# Reshaping a minibinder against a glycosyl hydrolase family 31 domain protein

The target is an Actinomycetes protein containing a glycosyl hydrolase family 31 C-terminal domain. Its binding site combines nonpolar patches on helices with proline-rich loops, exposed backbone and several acidic side chains.

Target sequence, which may cover only one domain: MTGGPNEVWSYGEEAYGILQDHLLLRERLRPYLTQLSEDAHRTGAPPMRPLLFDFPDDEHAWTVDDQFLLGPDLLVAPVYEAGARTRRVYLPSGARWLDPATGRVTEGGTTLEADAPLERVPVFVREGADIAPLLH

Starting minibinder, 63 residues long: MTVKEKMKRVNRKMAKAFVELQALKKKGYSKESPEYQAVVKKMAEYNDEMPQIMIDNPHEFFN

Here is the predicted structure of the unmutated complex.
């Protein structure tokens, strides 16, 4: 499916539903995901994008290719190693990052070892984002 | 190619396209120019590819 606006929306909804189910994202994030799809239609901004899209001044973020952003506020770090219970996650500089699983906030520009319990994907939320209270 | 390799590859391609757009803007190309639109088209294709990899391989994203 090559995607006109409606096709892109339907396709994006399927992918985001999968992410929602596996990232511990609750149904309360539906407005955020809707906004990302509307932004994609309006401006062409890809909902799932490299870290450099929103952090172009962070040279390290340019090199990180095993993490992605879901919009400007959600950093997603899939665990590709079968059986792994942690992975290293780079948090871009220029923001503080909330781990919704722990409530901890970490200054960007750092790499940490994130817990990855079975059936979960590490996710971090930009501090101060409207969606941050919804993930607790 | 593994799911990890596919995701890293599309992530890098999208990053490269973004850098190309910034370079074109710096050189004064308008959004309407064929050069700019060619890069936008590539970026749109990568935007479709990234979620498709996840849809096709959900178990590989989620430990």
């Amino acid at each position: 499916m090559t995607g006109g606006p409606n096709e892109v929306w339907s396709y994006g909804e399927e992918a985001y539903g999968i992410l929602q189910d596996h990232l511990l994202l609750r149904e309360r994030l539906r407005p955020y995901l809707t906004q990302l799809s509307e932004d994609a239609h309006r401006t062409g901004a890809p909902p799932m994008r490299p870290l450099l899209f929103d952090f172009p001044d962070d040279e390290h973020a340019w090199t990180v290719d095993d993490q992605f952003l879901l919009g400007p506020d959600l950093l997603v770090a899939p665990v590709y190693e079968a059986g792994a219970r942690t992975r290293r996650v780079y948090l871009p500089s220029g923001a503080r990052w909330l781990d919704p699983a722990t409530g901890r906030v970490t200054e960007g520009g750092t790499t940490l070892e994130a817990d990855a319990p079975l059936e979960r994907v590490p996710v971090f939320v930009r501090e101060g984002a409207d969606i941050a209270p919804l993930l607790h | 190619m593994t799911v990890k390799e596919k995701m890293k590859r599309v992530n890098r391609k999208m990053a490269k396209a973004f850098v190309e757009l910034q370079a074109l803007k710096k050189k004064g190309y308008s959004k309407e120019s064929p050069e700019y639109q060619a890069v936008v088209k590539k970026m749109a294709e990568y935007n479709d590819e990234m979620p498709q990899i996840m849809i096709d391989n959900p178990h590989e994203f989620f430990n």

The binder's first helix runs past target Tyr80, Asp65, Pro50 and Trp62. Its second helix lies over target Met48, Ala15 and Ile18, and its C-terminal loop reaches target His22 and Val79.

Every structure and outcome here comes from computation, and none from a laboratory measurement. Each candidate is built from the working design, the best so far, and compared with it. Residues belong to the binder unless marked as the target's.

## The helices and the adjoining loop

The first candidate combines Arg12→Val and Met54→Ala, and its predicted binding strength shrinks sharply. Arg12 forms a salt bridge with target Asp65, while Met54 nestles among target Ala15, Ile18, Leu19 and Met48. The variant cannot be placed reliably on the target. Losing the charge pair or emptying the nonpolar pocket could each be responsible, and the starting design stays.

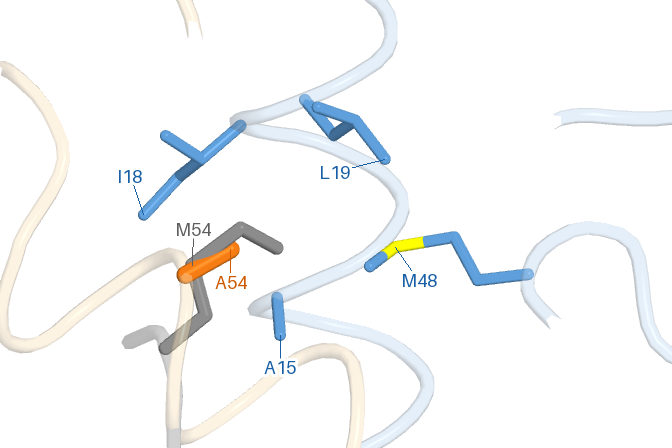
Met54→Ala, with the old side chain in gray, the new one in orange, and target Ala15, Ile18, Leu19 and Met48 in blue. Throughout, dashed lines are the polar contacts of just the one model drawn; a bond that most other predictions lack is treated as absent in the text.

The Asn57→Tyr variant's modelled affinity probably rises above that of the working design. Asn57 has no steady partner, whereas tyrosine lies against target Pro78, Val79 and Val121 and hydrogen-bonds to the backbone of that Val79. The binder also shifts: Asn47 gains a hydrogen bond to the backbone of target Met48, and Met54 trades target Met48 for Phe68. The benefit may come from both the ring and the new seating. Tyr57 is carried forward.

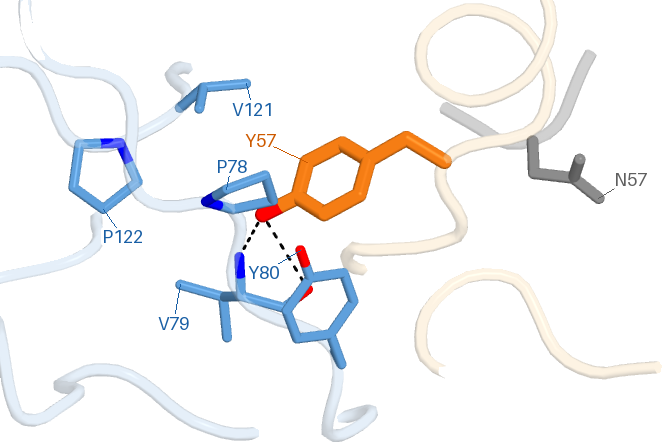
Asn57→Tyr beside target Pro78, Val79 and Val121, with the old binder laid onto the new pose.

## The middle of the interface

The mutant with Asn11→Gln and Asn47→His looks like an improvement in the prediction. Gln11 keeps the hydrogen bonds to the backbone of target Asp65 and Gln67 and also reaches target Pro50. His47 preserves the bond to the backbone of target Met48, adds one to target Tyr16, and spreads its contacts from target Pro46 to Trp9, Pro47 and Met48. Both larger residues seem to fill more space without giving up polar partners, though their contributions cannot be separated. Both are kept.

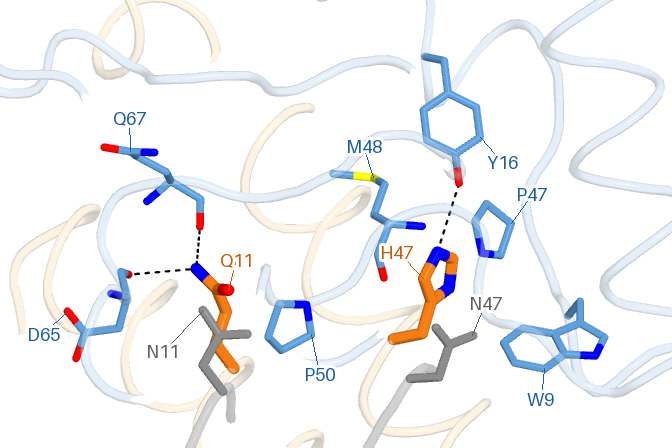
Asn11→Gln and Asn47→His among target Trp9, Tyr16, Met48, Pro50, Asp65 and Gln67.

With Gln11→Glu, the binder is expected to rank far below the working design. The glutamine amide can donate hydrogen bonds to the backbone of target Asp65 and Gln67. Glutamate has nearly the same shape, but cannot donate and brings negative charge to an acidic loop. That mismatch plausibly explains why no dependable bound arrangement emerges.

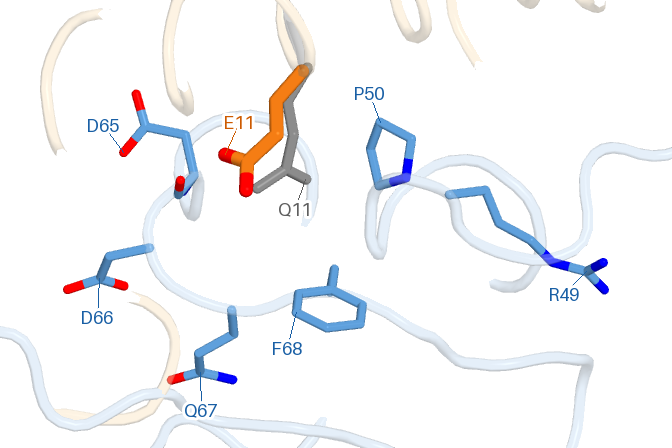
Gln11→Glu laid onto the earlier pose, near target Pro50, Asp65, Asp66 and Gln67.

For the variant with Gln11→Arg and Met14→Lys, computed binding strength falls steeply. Met14 normally rests against target Pro46, Arg49, Pro50 and Phe53, and the variant's placement is too uncertain to give new contacts. Lysine may put an unwelcome charge in this largely nonpolar patch, and arginine may be too long for glutamine's backbone bonds. Neither is adopted.

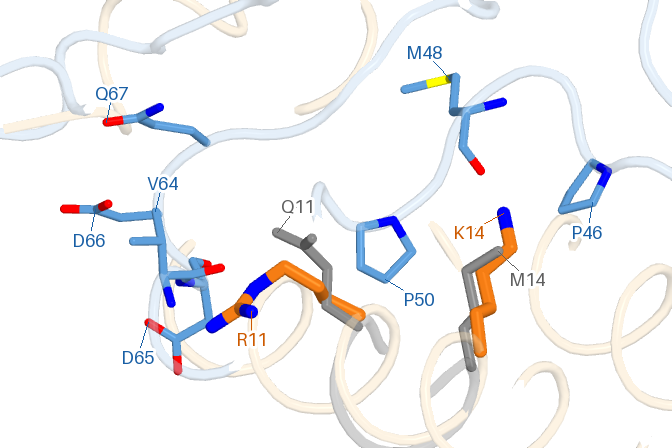
Gln11→Arg and Met14→Lys laid onto the earlier pose, near target Pro46, Pro50, Asp65 and Gln67.

The Phe18→Tyr variant's predicted affinity probably stays level with that of the working design. Either ring touches target Leu52, Phe53 and Trp62, and the added hydroxyl finds no hydrogen-bond partner on the target. The ring appears to do the work, and Phe18 stays.

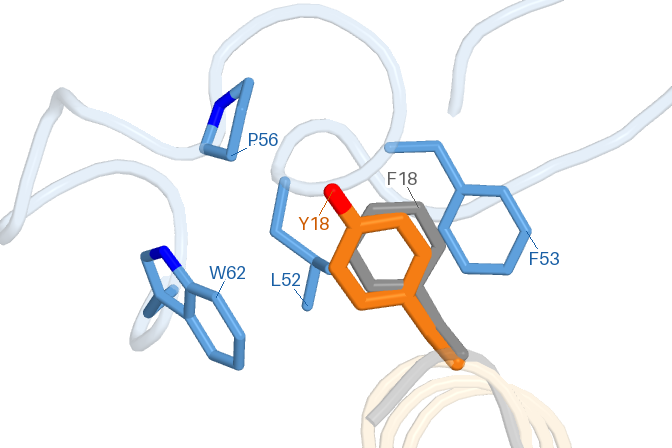
Phe18→Tyr beside target Leu52, Phe53, Pro56 and Trp62.

## The second helix and the chain ends

As modelled, the mutant with Pro51→Glu and Phe62→Tyr looks like a step forward. Pro51 touches target Tyr11, whereas Glu51 sits against target Gly12, Ala15 and Met48. Tyr62 gives up target Ile18 but hydrogen-bonds to target His22 and meets Glu119 there, while the binder's Asn63 gains bonds to the backbone of target Glu81 and Glu119. A more regular helix and a better anchored tail could both contribute. Both substitutions join the working design.

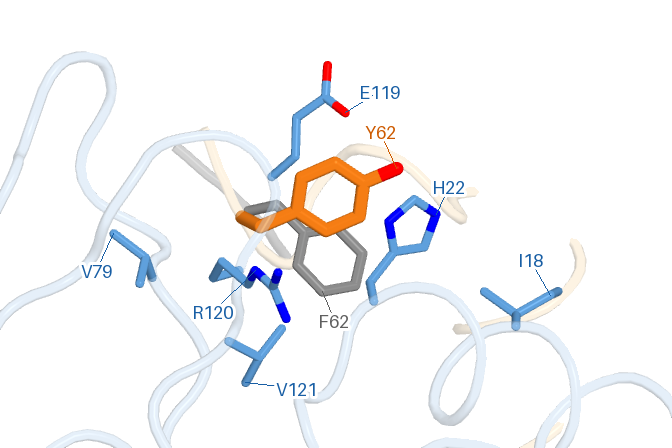
Phe62→Tyr among target Ile18, His22, Glu119 and Val121.

With Val3→Met and Lys4→Tyr, the binder likely ranks far below the working design in predicted binding. Val3 only grazes target Tyr80 and Lys4 leans on it, and both replacements contact that ring. Elsewhere, Lys8 loses its salt bridge to target Asp65, and Ile55 and Pro58 lose target Ala15 and Ile18, respectively. Extra bulk may unsettle the fit, although these changes do not clearly explain so large a drop.

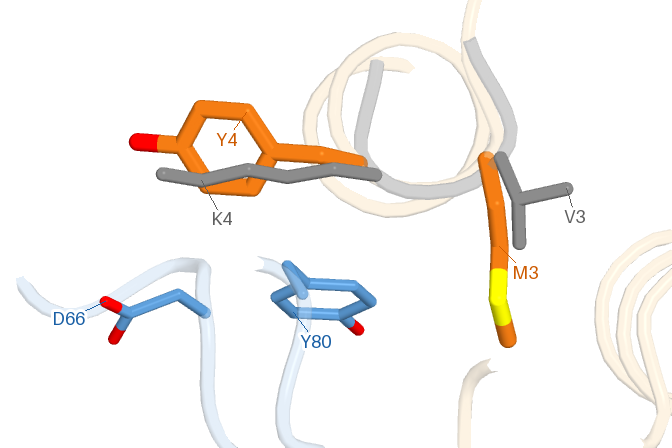
Val3→Met and Lys4→Tyr beside target Asp66 and Tyr80.

For the Glu51→Pro reversion, expected binding strength shrinks greatly. Proline keeps target Met48 but loses target Gly12 and Ala15, and Met7 and Ile55 also shed contacts. Proline lacks the backbone NH that a helix uses for hydrogen bonding, so it may distort this stretch. Because Tyr62 is still present, the result shows that replacing Pro51 matters in its own right. Glu51 stays.

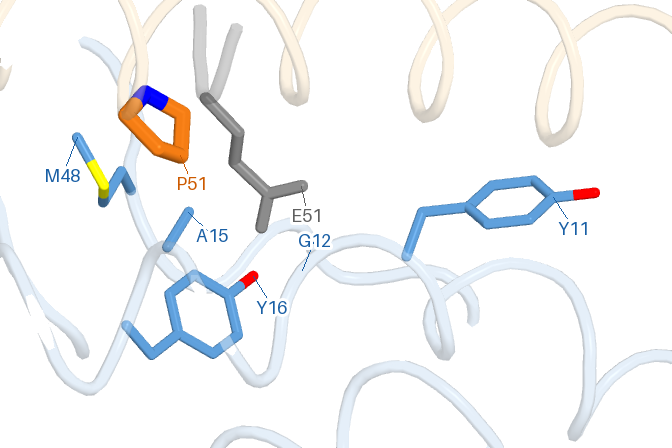
Glu51→Pro near target Tyr11, Gly12, Ala15 and Met48.

With Ala44→Val and Ile55→Val, computed affinity probably sinks below that of the working design. Ala44 has no lasting contact, while Val44 reaches target Val8 and Trp9. Val55 touches target Glu14 and Ala15 just as isoleucine does, but with less nonpolar surface, and Met14 loses target Phe53. Crowding at one site or a looser fit at the other might outweigh the added contacts.

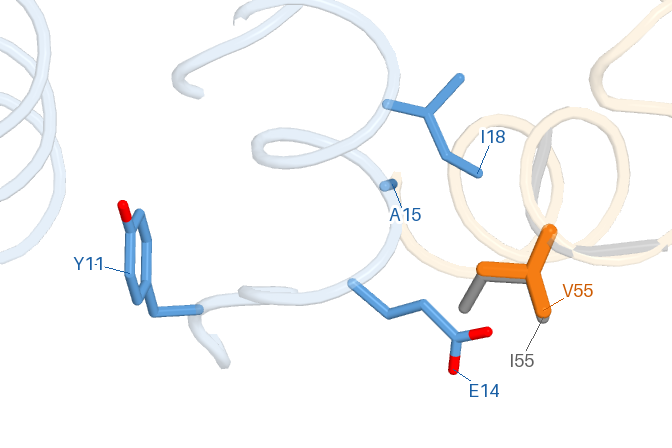
Ile55→Val near target Tyr11, Glu14, Ala15 and Ile18.

## Along the first helix and its neighbors

The Lys4→His mutant looks like a wash in the calculation. Histidine keeps the contact with target Tyr80, touches target Asp66 and hydrogen-bonds to target Asp65. A bond at this edge of the interface may do little more than replace one to water. Lys4 remains.

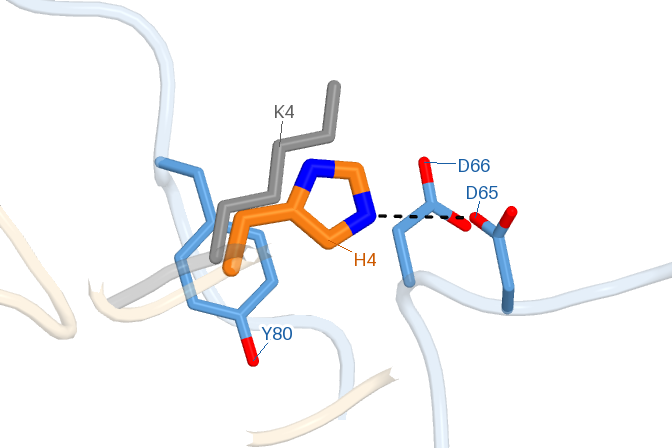
Lys4→His beside target Asp65, Asp66 and Tyr80.

With Phe18→Tyr, now in the design carrying Glu51 and Tyr62, the binder is predicted to rank alongside the working design. Here phenylalanine touches target Leu52 and Phe53, and tyrosine adds target Trp62. The two rings thus appear interchangeable in both backgrounds, and Phe18 is retained.

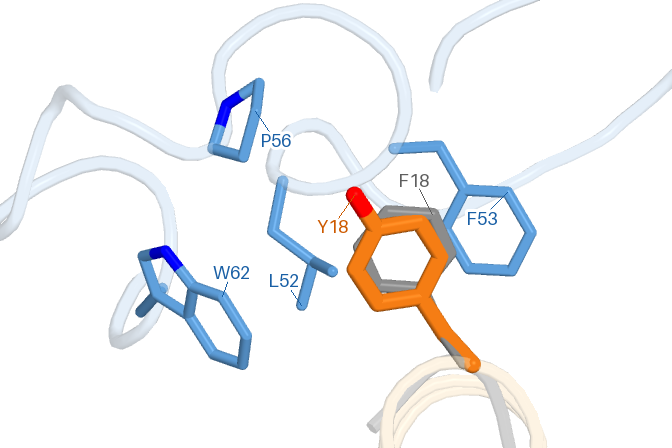
Phe18→Tyr with target Leu52, Phe53, Pro56 and Trp62 around it.

For the variant with Lys8→Leu and Met43→Asp, modelled binding strength drops heavily. Lys8 pairs with target Asp65, and Met43, on the second helix, lies against target Phe53. The candidate has no convincing docked position. Leucine cannot form the salt bridge, and aspartate is a poor partner for an aromatic face, so either could be at fault.

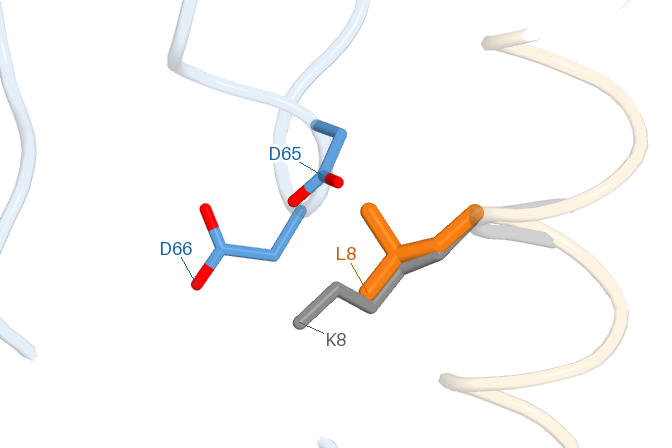
Lys8→Leu laid onto the earlier pose, beside target Asp65 and Asp66.

The Lys4→Ala variant's expected affinity probably matches that of the working design. Even alanine touches target Tyr80, suggesting that lysine's length and charge add little here. Lys8 loses its salt bridge to target Asp65 but meets target Asp66, and the binder's Ala15 gains target Leu52. That salt bridge therefore seems dispensable, at least in this setting. The working design is unchanged.

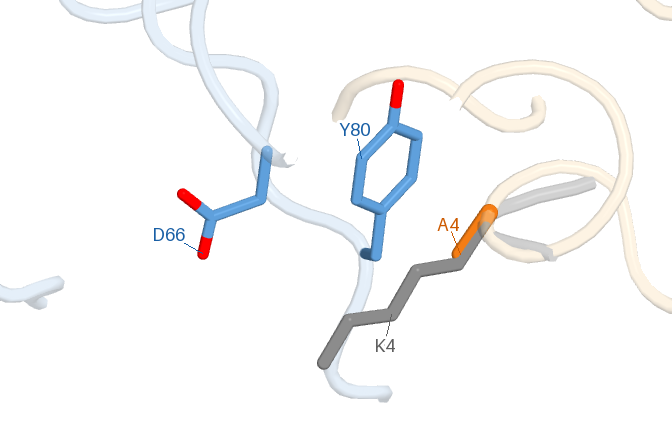
Lys4→Ala beside target Asp66 and Tyr80.

## The target's helical patches and the binder's tail

In the prediction, the Glu51→Ala mutant looks like an even trade. Alanine touches target Tyr11 in place of target Gly12, Ala15 and Met48, and the binder's Asp48 also meets that tyrosine. Glu51 stays, but its advantage over proline probably owes more to helix geometry, which alanine also supports, than to its charge or particular contacts.

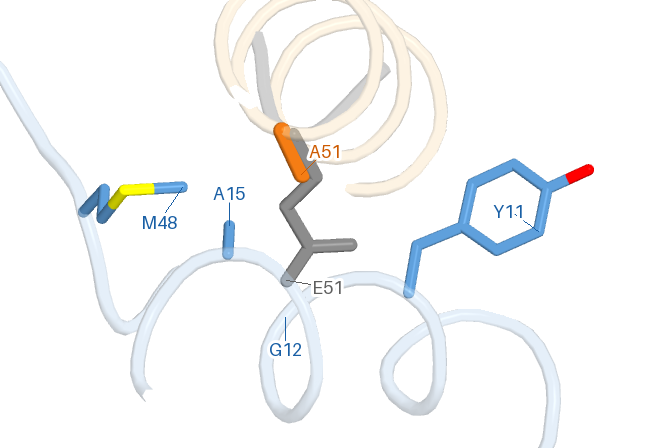
Glu51→Ala near target Tyr11, Gly12, Ala15 and Met48.

With Pro58→Phe, the binder likely ranks level with the working design in computed binding. Proline touches target Ile18, and phenylalanine extends to target Leu19, His22 and Val121 as well. Meanwhile, Met54 loses target Ala15 and Met48, so the ring may gain its place at a neighbor's expense. Pro58 is retained.

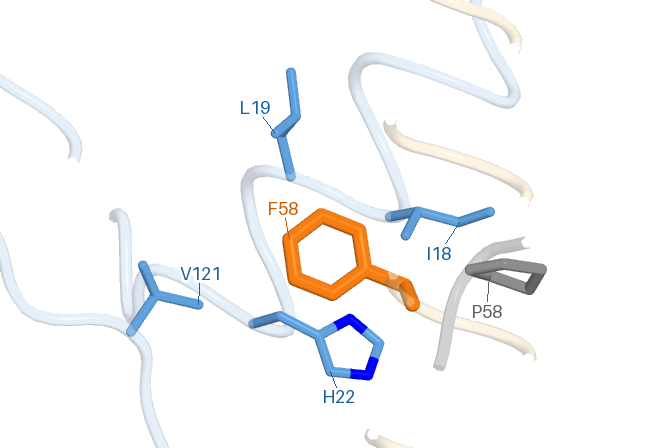
Pro58→Phe among target Ile18, Leu19, His22 and Val121.

For the variant with Gln11→Ala and Asn63→Gln, predicted binding weakens drastically. Gln11 hydrogen-bonds to the backbone of target Gln67, and Asn63 to that of target Glu81, Gly83 and Ala84. No trustworthy complex emerges for the variant. Alanine removes one amide, and glutamine's extra carbon may push the other out of register, but the pairing leaves the blame undivided.

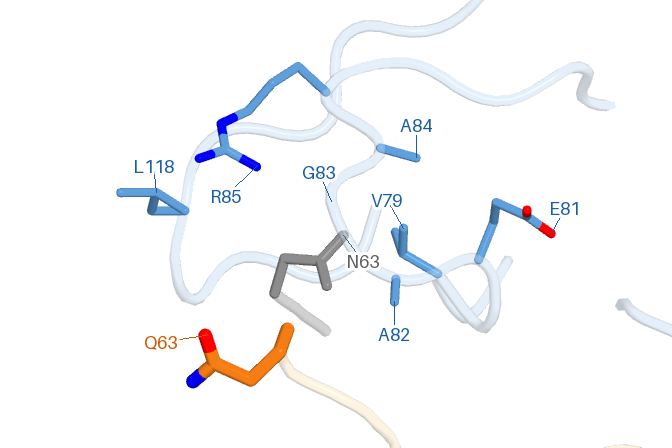
Asn63→Gln laid onto the earlier pose, near target Glu81, Ala82, Gly83 and Ala84.

The Val19→Ile variant's modelled affinity probably holds steady. Isoleucine keeps valine's contact with target Trp62 and adds target Leu52, while Met14 loses target Phe53. There appears to be room for a slightly larger branched side chain but no net reward, so Val19 stays.

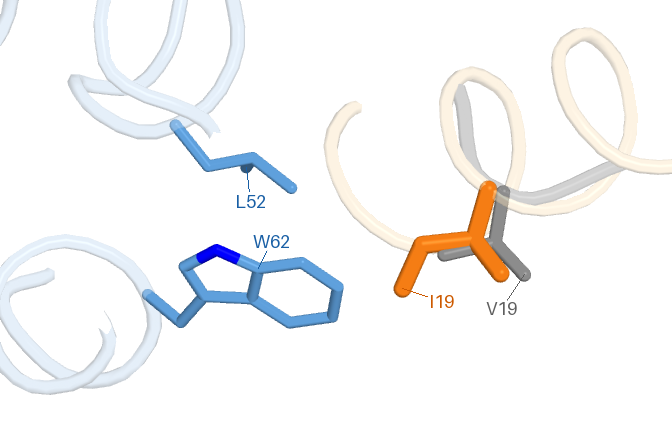
Val19→Ile beside target Leu52 and Trp62.

The mutant with Val19→Leu and Glu51→Arg looks like a large step backward in the calculation. Val19 meets target Trp62, and Glu51 meets target Gly12, Ala15 and Met48, but the variant's contacts cannot be assigned with confidence. Since isoleucine and alanine are tolerated at these respective positions, leucine's different branching or arginine's bulk and positive charge may be the trouble. Neither is carried forward.

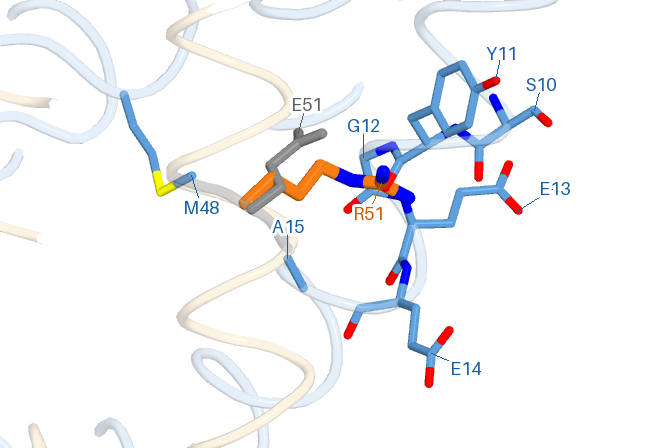
Glu51→Arg laid onto the earlier pose, near target Tyr11, Gly12, Glu14, Ala15 and Met48.

## The interface as a whole

The best design carries Asn11→Gln, Asn47→His, Pro51→Glu, Asn57→Tyr and Phe62→Tyr. It is predicted to bind far better than the starting design, and its interface is modelled with confidence.

Final sequence: MTVKEKMKRVQRKMAKAFVELQALKKKGYSKESPEYQAVVKKMAEYHDEMEQIMIDYPHEFYN

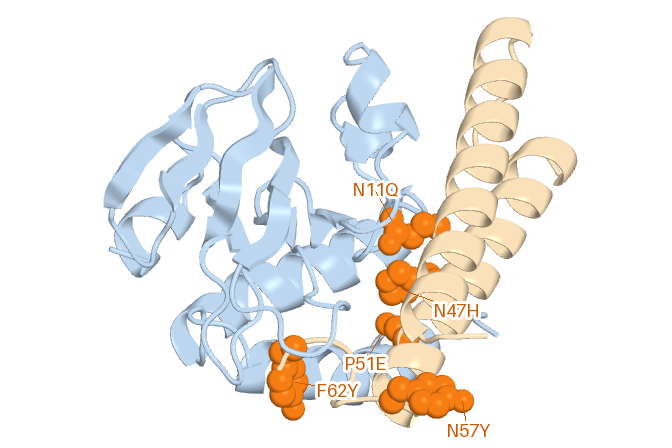
The final complex, with the target in pale blue, the binder in pale orange, and side chains that differ from the start as orange spheres.

The predictions favor a nonpolar core bordered by side chains that hydrogen-bond to the target's backbone. Met14, Phe18, Val19 and Met43 cover the region around target Pro50, Phe53 and Trp62, Met50 and Met54 cover target Met48 and its neighbors, and Met7 and Phe61 meet target Tyr80. Gln11, His47 and Asn63 supply backbone bonds, Tyr62 bonds to target His22, and Lys8 and Arg12 offer positive charge to target Asp65. Many of these roles rest on contacts or paired substitutions alone. Tyrosine at position 57 helps as a single change, yet has no steady target contact in the final complex, so its lasting role is uncertain.

At position 51, the predictions favor a helix-friendly residue such as glutamate or alanine. They also tolerate histidine or alanine at 4, tyrosine at 18, isoleucine at 19 and phenylalanine at 58, where extra contacts bring no clear gain. The clearest things to avoid are glutamate at 11 and proline at 51. Paired substitutions also suggest caution about putting charge at 14 or 43, shrinking 11, 54 or 55, lengthening 63, placing arginine at 11 or 51, or adding bulk at 3 and 4 together.